A tryptophan on one strand of the target, a lipocalin/cytosolic fatty-acid binding domain-containing protein from Mytilus, lay against both an aspartate and a serine of the starting binder. That binder, a 93-residue miniprotein, met the target mainly through a long loop and its second helix. All structures and outcomes described here were computed rather than measured, and every judgement of binding rests on a predicted interface score.

Target sequence: MAQFLGKWKSVSMSNMEGIGKALGYSDEMIKMAKASTWTFEFTKEGDRWSVSNESNNTPKSTNTYEKEGKELVTKGPSGKCMKLIIKFDSDTKMTVMEKWEQATGWKDMKLVRTIEGNTMTALIAIKGFGRSGKWRKDDPSIREMHID

Starting binder sequence: MEELEKELKSLLEDDIMDPFASIFGYSPPAYVFALLVNIFGKVKKSKEVEKVGLTLEDFLEKALKAVKPEKLDDFTDDDLIDLFKKIVKEAAQ

Structure prediction before any mutation:
Amino acid sequence: MAQFLGKWKSVSMSNMEGIGKALGYSDEMIKMAKASTWTFEFTKEGDRWSVSNESNNTPKSTNTYEKEGKELVTKGPSGKCMKLIIKFDSDTKMTVMEKWEQATGWKDMKLVRTIEGNTMTALIAIKGFGRSGKWRKDDPSIREMHID
Amino acid sequence: MEELEKELKSLLEDDIMDPFASIFGYSPPAYVFALLVNIFGKVKKSKEVEKVGLTLEDFLEKALKAVKPEKLDDFTDDDLIDLFKKIVKEAAQ
């Protein structure tokens, strides 16, 4: 858990086209996402865990978890509700269970961050809800690297 | 415009940008512009949009001028639909 603390800068995105197509994004959106860079900062104060992120085109955004395993209820950028739970599976692996409010119900997503040396990799697994709801696993991995 | 509105409402019913924002942490203003880019790419082949020959660059330029900066922090689905319809109507004139 301490290995996550500090600043991380994106260095690569191995299959943004695959993620975008699986999520139903337009080609224009995928192109914009591939051109973006971002930084993350993980901080801890007592039991509270904060994840801040910032891109080259956006202001800083922060999610603060009161403690591991406790559900955070907050608003996403669209103003819709989201529910997040952070778990540290090991010193080098964390999982965020996410529920995102949609018109037709909640969309489940799992974000897994794994550290190896000075490299952090983020993976997303998306479970579709709706009339045919089923689990989807995106093939792409997002690679992030710690930079001061 | 009725068909464009139906298509826009359908696309916005399930907000597909939320998983993307979870990874990248877009602020509300950046999310609105990413959403506009995404939705334009989805509807650019509709008859109402294709007929007017509107490019992504033209659309974004008009959108930037039409939306007050403070509104970006509270930009609803209805605001997006109204903005889209306004820009397409103006381009058709």
């Amino acid at each position: 858990m301490a290995q996550f603390l500090g600043k991380w800068k994106s260095v690569s995105m191995s299959n943004m086209e695959g993620i975008g197509k699986a999520l139903g994004y337009s080609d224009e959106m995928i192109k914009m996402a591939k051109a973006s860079t971002w930084t993350f900062e993980f901080t801890k104060e007592g039991d509270r865990w904060s994840v801040s992120n910032e891109s080259n085109n956006t202001p800083k955004s922060t999610n603060t978890y009161e403690k591991e395993g406790k559900e955070l209820v907050t608003k996403g950028p669209s103003g819709k509700c989201m529910k997040l739970i952070i778990k540290f599976d090991s010193d080098t692996k964390m999982t965020v269970m996410e529920k995102w409010e949609q018109a037709t119900g909640w969309k489940d997503m799992k974000l897994v961050r794994t550290i190896e040396g000075n490299t952090m990799t983020a993976l997303i697994a998306i479970k579709g809800f709706g009339r045919s709801g089923k689990w989807r696993k995106d093939d792409p991995s997002i690679r992030e690297m710690h930079i001061d | 415009m009725e068909e464009l509105e139906k298509e826009l409402k359908s696309l916005l019913e399930d907000d597909i940008m939320d998983p993307f924002a979870s990874i990248f942490g877009y602020s509300p203003p950046a999310y609105v512009f990413a959403l506009l880019v995404n939705i334009f790419g989805k509807v650019k082949k509709s008859k109402e949009v294709e007929k007017v020959g509107l490019t992504l660059e033209d659309f974004l330029e008009k959108a930037l001028k039409a939306v007050k900066p403070e509104k970006l922090d509270d930009f609803t689905d209805d605001d997006l639909i109204d903005l889209f319809k306004k820009i397409v109507k103006e381009a058709a004139q």

Each variant was made from the best design at the time, called the reference, and compared with it.

The first change, K44Y, replaced a binder lysine just beyond the second helix that formed a salt bridge with the target's Glu28. The modelled interface deteriorated, and the variant could not be placed reliably. Tyrosine has no positive charge to offer the glutamate, which probably explains the loss.

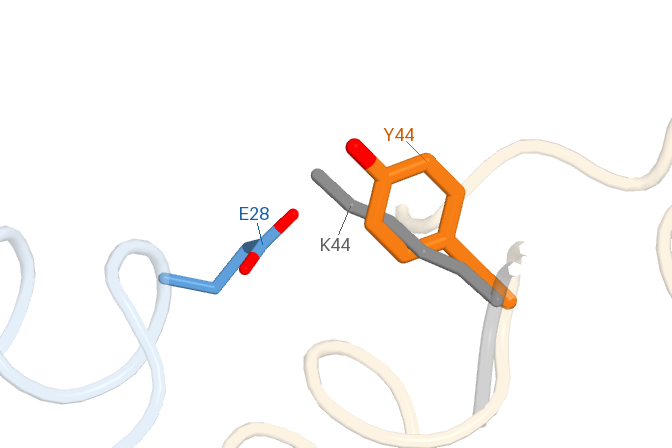
K44Y beside target Glu28, with the variant laid onto the earlier pose, the old side chain gray, the new one orange and target residues blue. In every panel, a dashed line is a polar contact in that particular model; the discussion ignores those that don't recur across predictions.

D18P, I23L and D77H were made together. Binder Asp18 had rested on the target's Trp100 and Ile23 on its Ile124, while Asp77 only grazed its Lys80. This variant was superior by the score and became the reference. In a shifted pose, Pro18 stayed on Trp100, Leu23 reached target Leu111 and Ile142, and His77 lay against target Pro77 and Ser78. Binder Asp14 also gained a salt bridge to Lys80. These additions may have helped, although the variant could not apportion the credit.

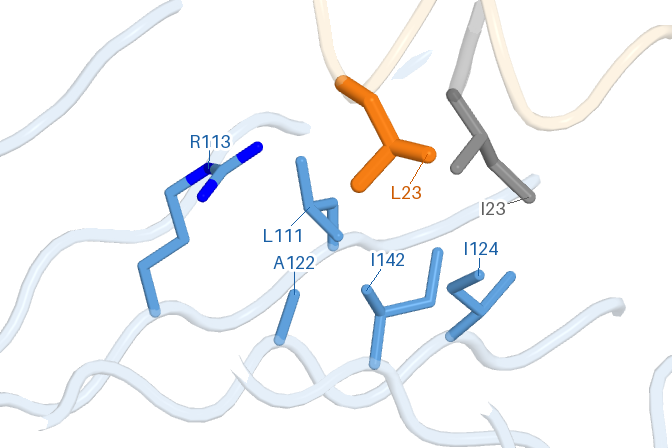
I23L among target Leu111, Arg113, Ile124 and Ile142.

V37L enlarged a valine in the binder's second helix that sat against Glu28, Met29 and Met32 of a target helix. The result was inferior to the reference. Leucine kept only Met32 of these, although its backbone bonded to target Ser26, and binder Met17 lost contacts elsewhere. The shorter valine apparently fitted better between the helices.

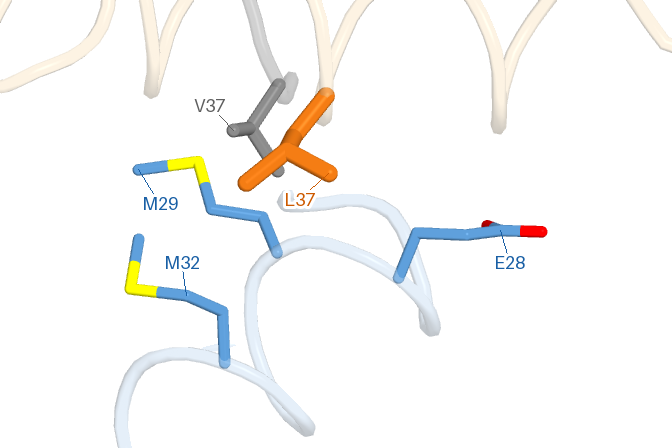
V37L with target Glu28, Met29 and Met32.

L23I restored the binder's original isoleucine where leucine had touched target Leu111 and Ile142 and bonded through its backbone to Arg113. The modelled interface deteriorated. Isoleucine returned to target Ile124 without that hydrogen bond, suggesting that leucine's shape suited this particular pose and had contributed to the earlier gain.

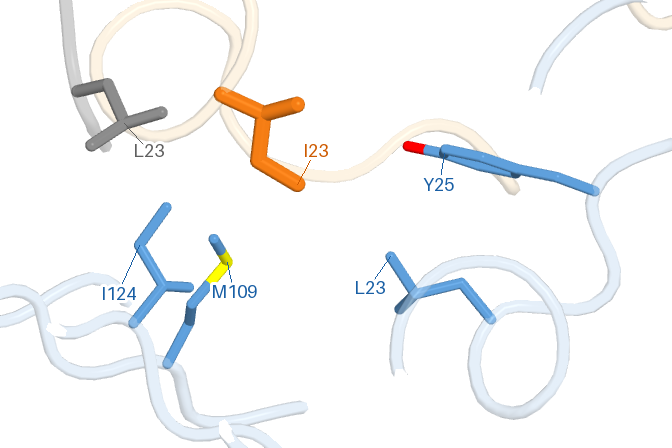
L23I near target Leu23, Tyr25, Met109 and Ile124, with the old binder laid onto the new pose.

In the binder's second helix, N38L removed an asparagine that lay on target Met29 and hydrogen-bonded to both the side chain and backbone of target Ser26. By the score, the variant was far inferior, and no dependable pose emerged. Leucine is similar in size but lacks the amide, so the polar pairing was probably what mattered.

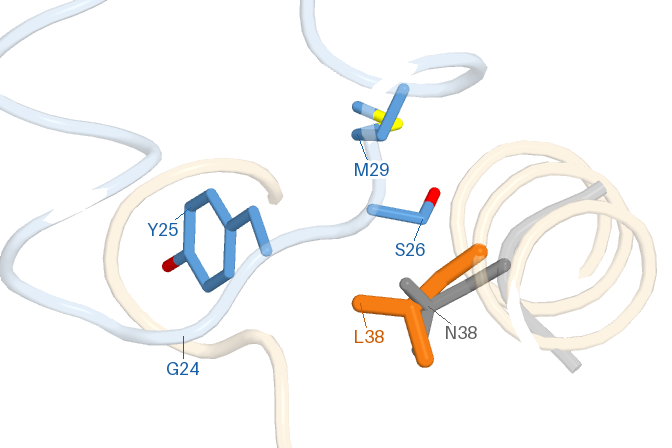
N38L with target Gly24, Tyr25, Ser26 and Met29.

Another variant combined D14E, L23I and F24Y in the binder's long loop. Asp14 had paired with target Lys80 and bonded to the backbone of Ala103, Leu23 had touched Leu111 and Ile142, and Phe24 had lain against Trp38 and Asn53. The combination proved inferior. Glu14 lost the salt bridge, Ile23 moved to target Trp38, and Tyr24 extended toward target Met29, Met32 and Thr58. Since L23I alone had been unfavorable on this reference, the effects of the other changes remained uncertain.

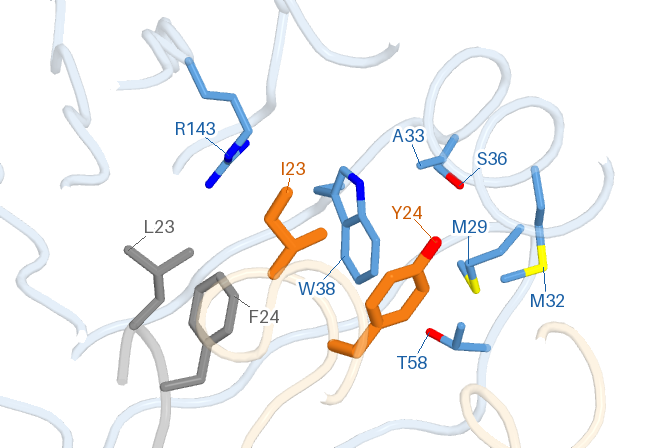
F24Y and L23I near target Met29, Met32, Trp38 and Thr58, with the old binder laid onto the new pose.

P18D and H77D, both reversions, were accompanied by S46N. Binder Pro18 had rested on target Trp100 and His77 on target Pro77 and Ser78, whereas Ser46 had no stable partner. The modelled interface deteriorated. As the pose shifted, Asp18 bonded to Ser78, neither Asn46 nor Asp77 held a contact, and binder Asp14 lost its salt bridge. Leu23 alone thus seemed insufficient to hold the improved arrangement, although S46N confounded the comparison.

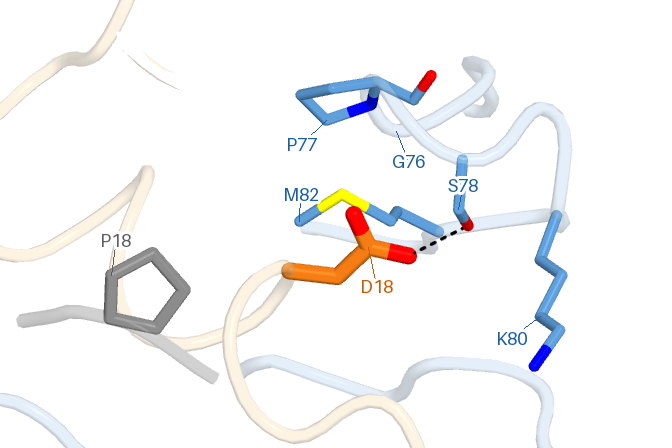
P18D near target Gly76, Pro77, Ser78 and Lys80, with the old binder laid onto the new pose.

S22A, K44A and F75K altered a binder serine hydrogen-bonded to target Glu98, the lysine paired with target Glu28, and a phenylalanine that brushed target Pro77. The modelled interface deteriorated sharply, leaving no trustworthy pose. Both glutamates were deprived of polar partners, a plausible cause, but the individual contributions could not be separated.

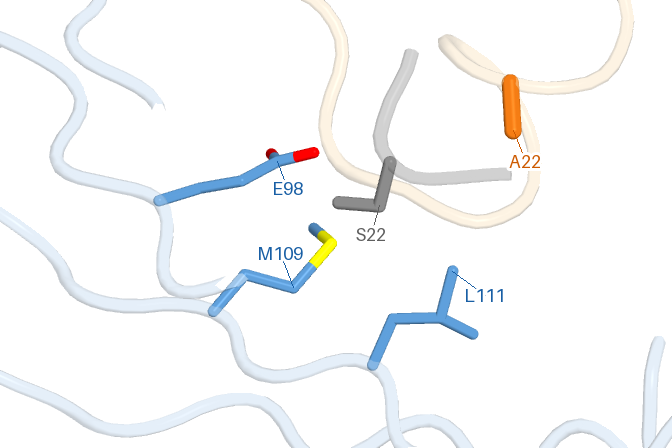
S22A with target Glu98, Met109 and Leu111, the variant laid onto the earlier pose.

D15N neutralized a binder loop aspartate that touched target Gly76 and hydrogen-bonded to the side chain and backbone of Ser78. This variant was inferior by the score. Asparagine turned to target Trp100 and Gln102, and the neighboring Asp14 lost its salt bridge. A carboxylate, which accepts hydrogen bonds at both oxygens, probably held the Ser78 loop better than an amide could.

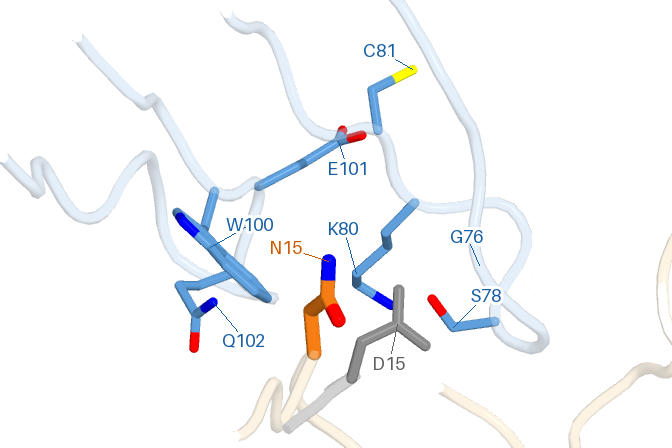
D15N among target Gly76, Ser78, Trp100 and Gln102.

Farther along the binder loop, S27N lengthened a serine that rested on target Ser61. The modelled interface improved, and the change was carried forward. Asparagine retained Ser61 while bonding to the side chain of target Asn53 and the backbones of Asn53 and Pro59. Its amide evidently reached polar groups that serine had left unused.

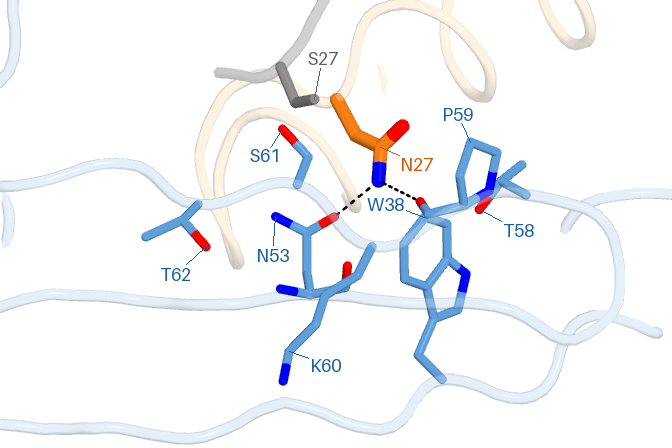
S27N among target Asn53, Pro59 and Ser61.

F24H exchanged a binder phenylalanine, then against target Trp38, Phe40 and Asn53, for a smaller, polar ring. The variant was superior and became the new reference. Histidine settled among target Val51, Ile86 and Val96 and hydrogen-bonded to Arg113, while its backbone bonded to Tyr65 and Glu98. The adjacent binder Leu23 moved to target Met82, Leu84 and Glu98. A compact ring able both to pack and to hydrogen-bond seemed to suit this mixed surface of the strands.

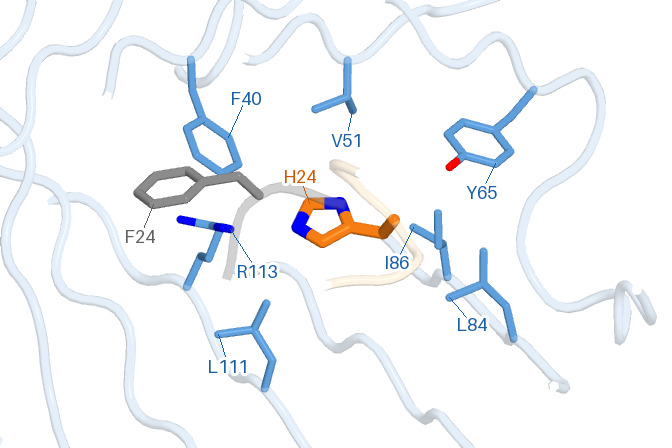
F24H among target Val51, Tyr65, Ile86 and Arg113, with the old binder laid onto the new pose.

N27L replaced the binder amide that still bonded to the backbones of target Asn53 and Pro59. The score placed it below the reference as an inferior variant. Leucine touched target Asn63 and bonded to Ser61 through its backbone, but binder His24 and Gly25 each lost a backbone hydrogen bond. The benefit of asparagine therefore probably lay in its polarity as well as its length.

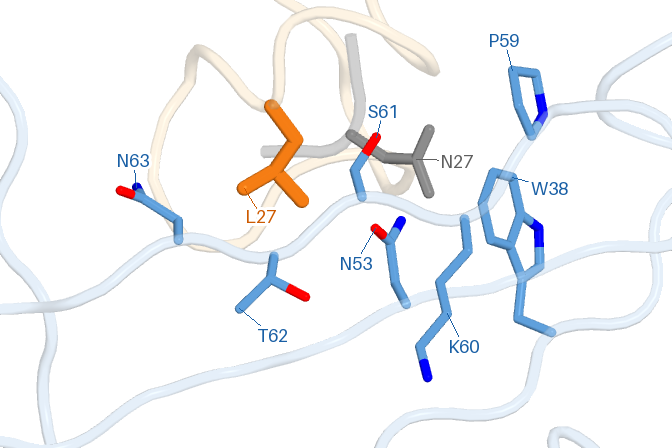
N27L among target Asn53, Pro59, Ser61 and Asn63.

D15I put a hydrophobic side chain where the binder's aspartate bonded to target Ser78 and touched Gly76 and Trp100. The modelled interface deteriorated. The pose shifted, isoleucine merely brushed target Gln102, and binder Glu13 and Asp14 lost their bonds to Lys80. As with D15N, the carboxylate appeared to secure this whole acidic stretch.

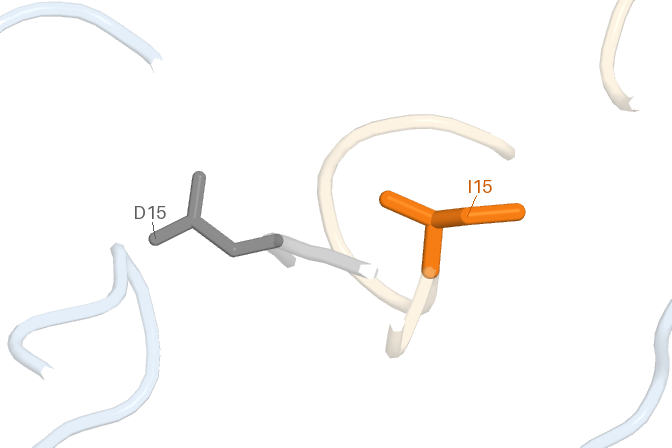
D15I, with the old binder laid onto the new pose and no target residue close enough to be drawn.

With P19G, the binder gave up a loop proline that nestled against target Met16, Ile19 and Arg131. An inferior interface resulted. Glycine made only glancing contacts, including with target Tyr25 and Met109, and binder Met17 left Trp100 and Gln102. Removing the ring likely cost both hydrophobic surface and loop rigidity.

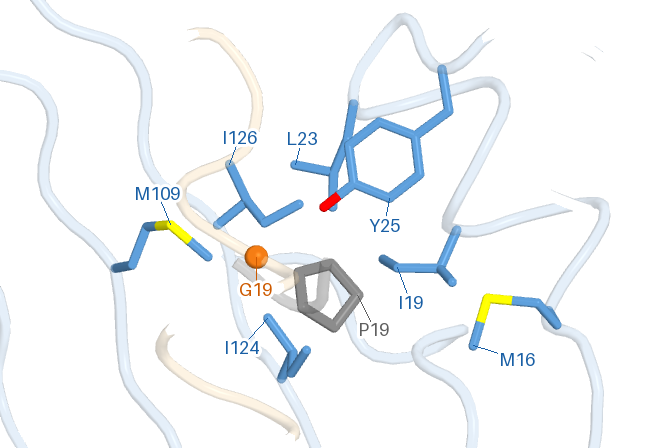
P19G among target Met16, Ile19, Tyr25 and Met109.

L23I was then tried with binder Leu23 in its newer setting, against target Met82, Leu84 and Glu98. The modelled interface was essentially unchanged, and the reference was retained. Isoleucine kept these partners and the backbone bond to Glu98, adding Trp100. The earlier preference for leucine thus seemed to depend on the surroundings.

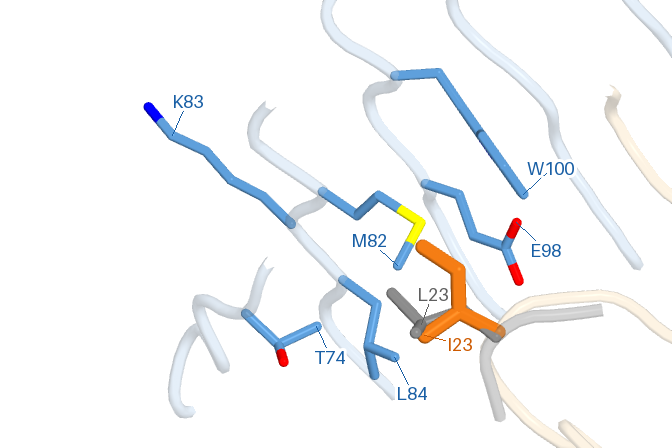
L23I with target Met82, Leu84, Glu98 and Trp100.

D15I, Y26F and N27S together altered the binder aspartate on target Ser78, a tyrosine whose backbone bonded to target Ser61 and Asn63, and the asparagine bonded to target Asn53 and Pro59. The variant was markedly inferior by the score. In the displaced pose, Ile15 and Phe26 made only faint contact, and Ser27 kept just Ser61. Isoleucine at 15 and serine at 27 had each been less favorable in single comparisons, so Y26F could not be judged separately.

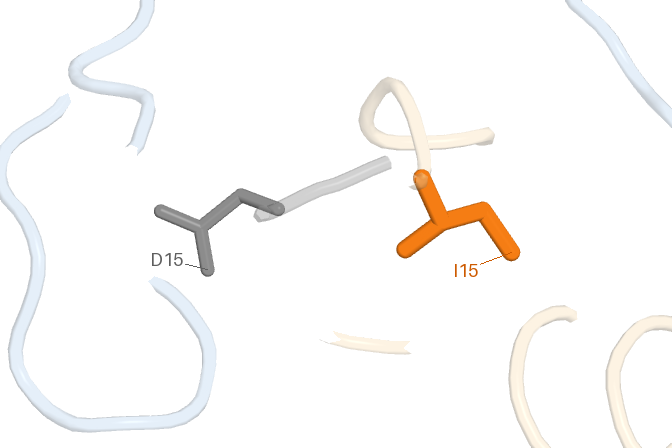
D15I, shown with the old binder laid onto the new pose, where no target residue lies near enough to be drawn.

L23R, G41H and H77L changed the binder leucine against target Met82, Leu84 and Glu98, a helix glycine that skimmed target Ser26 and Glu28, and the histidine on target Pro77 and Ser78. The modelled interface deteriorated greatly, and the binder could not be positioned with confidence. Arginine may have been ill suited to a largely hydrophobic site despite Glu98, or histidine too bulky at 41, but no cause was isolated.

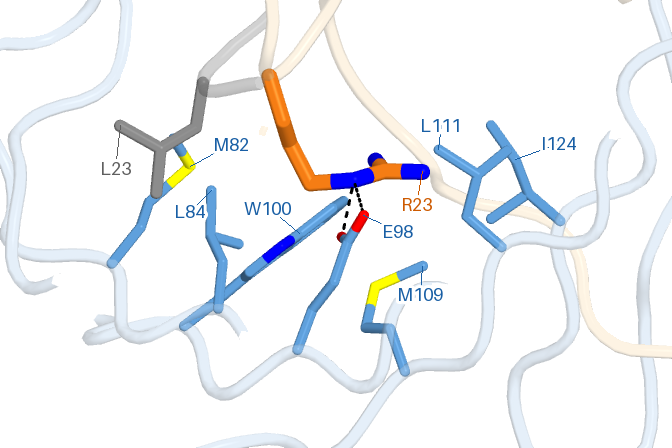
L23R among target Met82, Leu84, Glu98 and Leu111.

The best design overall was the F24H variant, which also carried D18P, I23L, S27N and D77H. Its interface was confidently predicted and far superior to the starting one by the score.

Final binder sequence: MEELEKELKSLLEDDIMPPFASLHGYNPPAYVFALLVNIFGKVKKSKEVEKVGLTLEDFLEKALKAVKPEKLDDFTHDDLIDLFKKIVKEAAQ

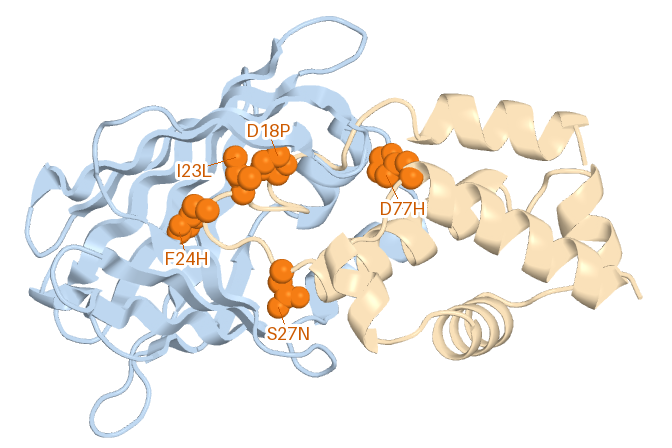
The whole final complex, with the target pale blue, the binder pale orange and the side chains that differ from the start as orange spheres.

Against this target, the predictions favored a loop reaching among the strands, secured by specific polar contacts. The best-supported binder residues were Asp15 on target Ser78, a compact polar ring at 24 near target Arg113, Asn27 on the backbones of target Asn53 and Pro59, Asn38 on target Ser26, and a positive side chain at 44 opposite target Glu28. Hydrophobic packing was favored from binder Pro19 on target Met16 and Ile19, from Val37 on the target helix, and from leucine or, in the final setting, isoleucine at 23. Binder Pro18 and His77 were supported only jointly, while Asp14 on target Lys80 and Phe20 against the target helices contributed contacts that were never tested alone. The predictions disfavored hydrophobic replacements at binder positions 15, 27, 38 and 44, even an amide at 15, extra bulk at 37 and glycine at 19.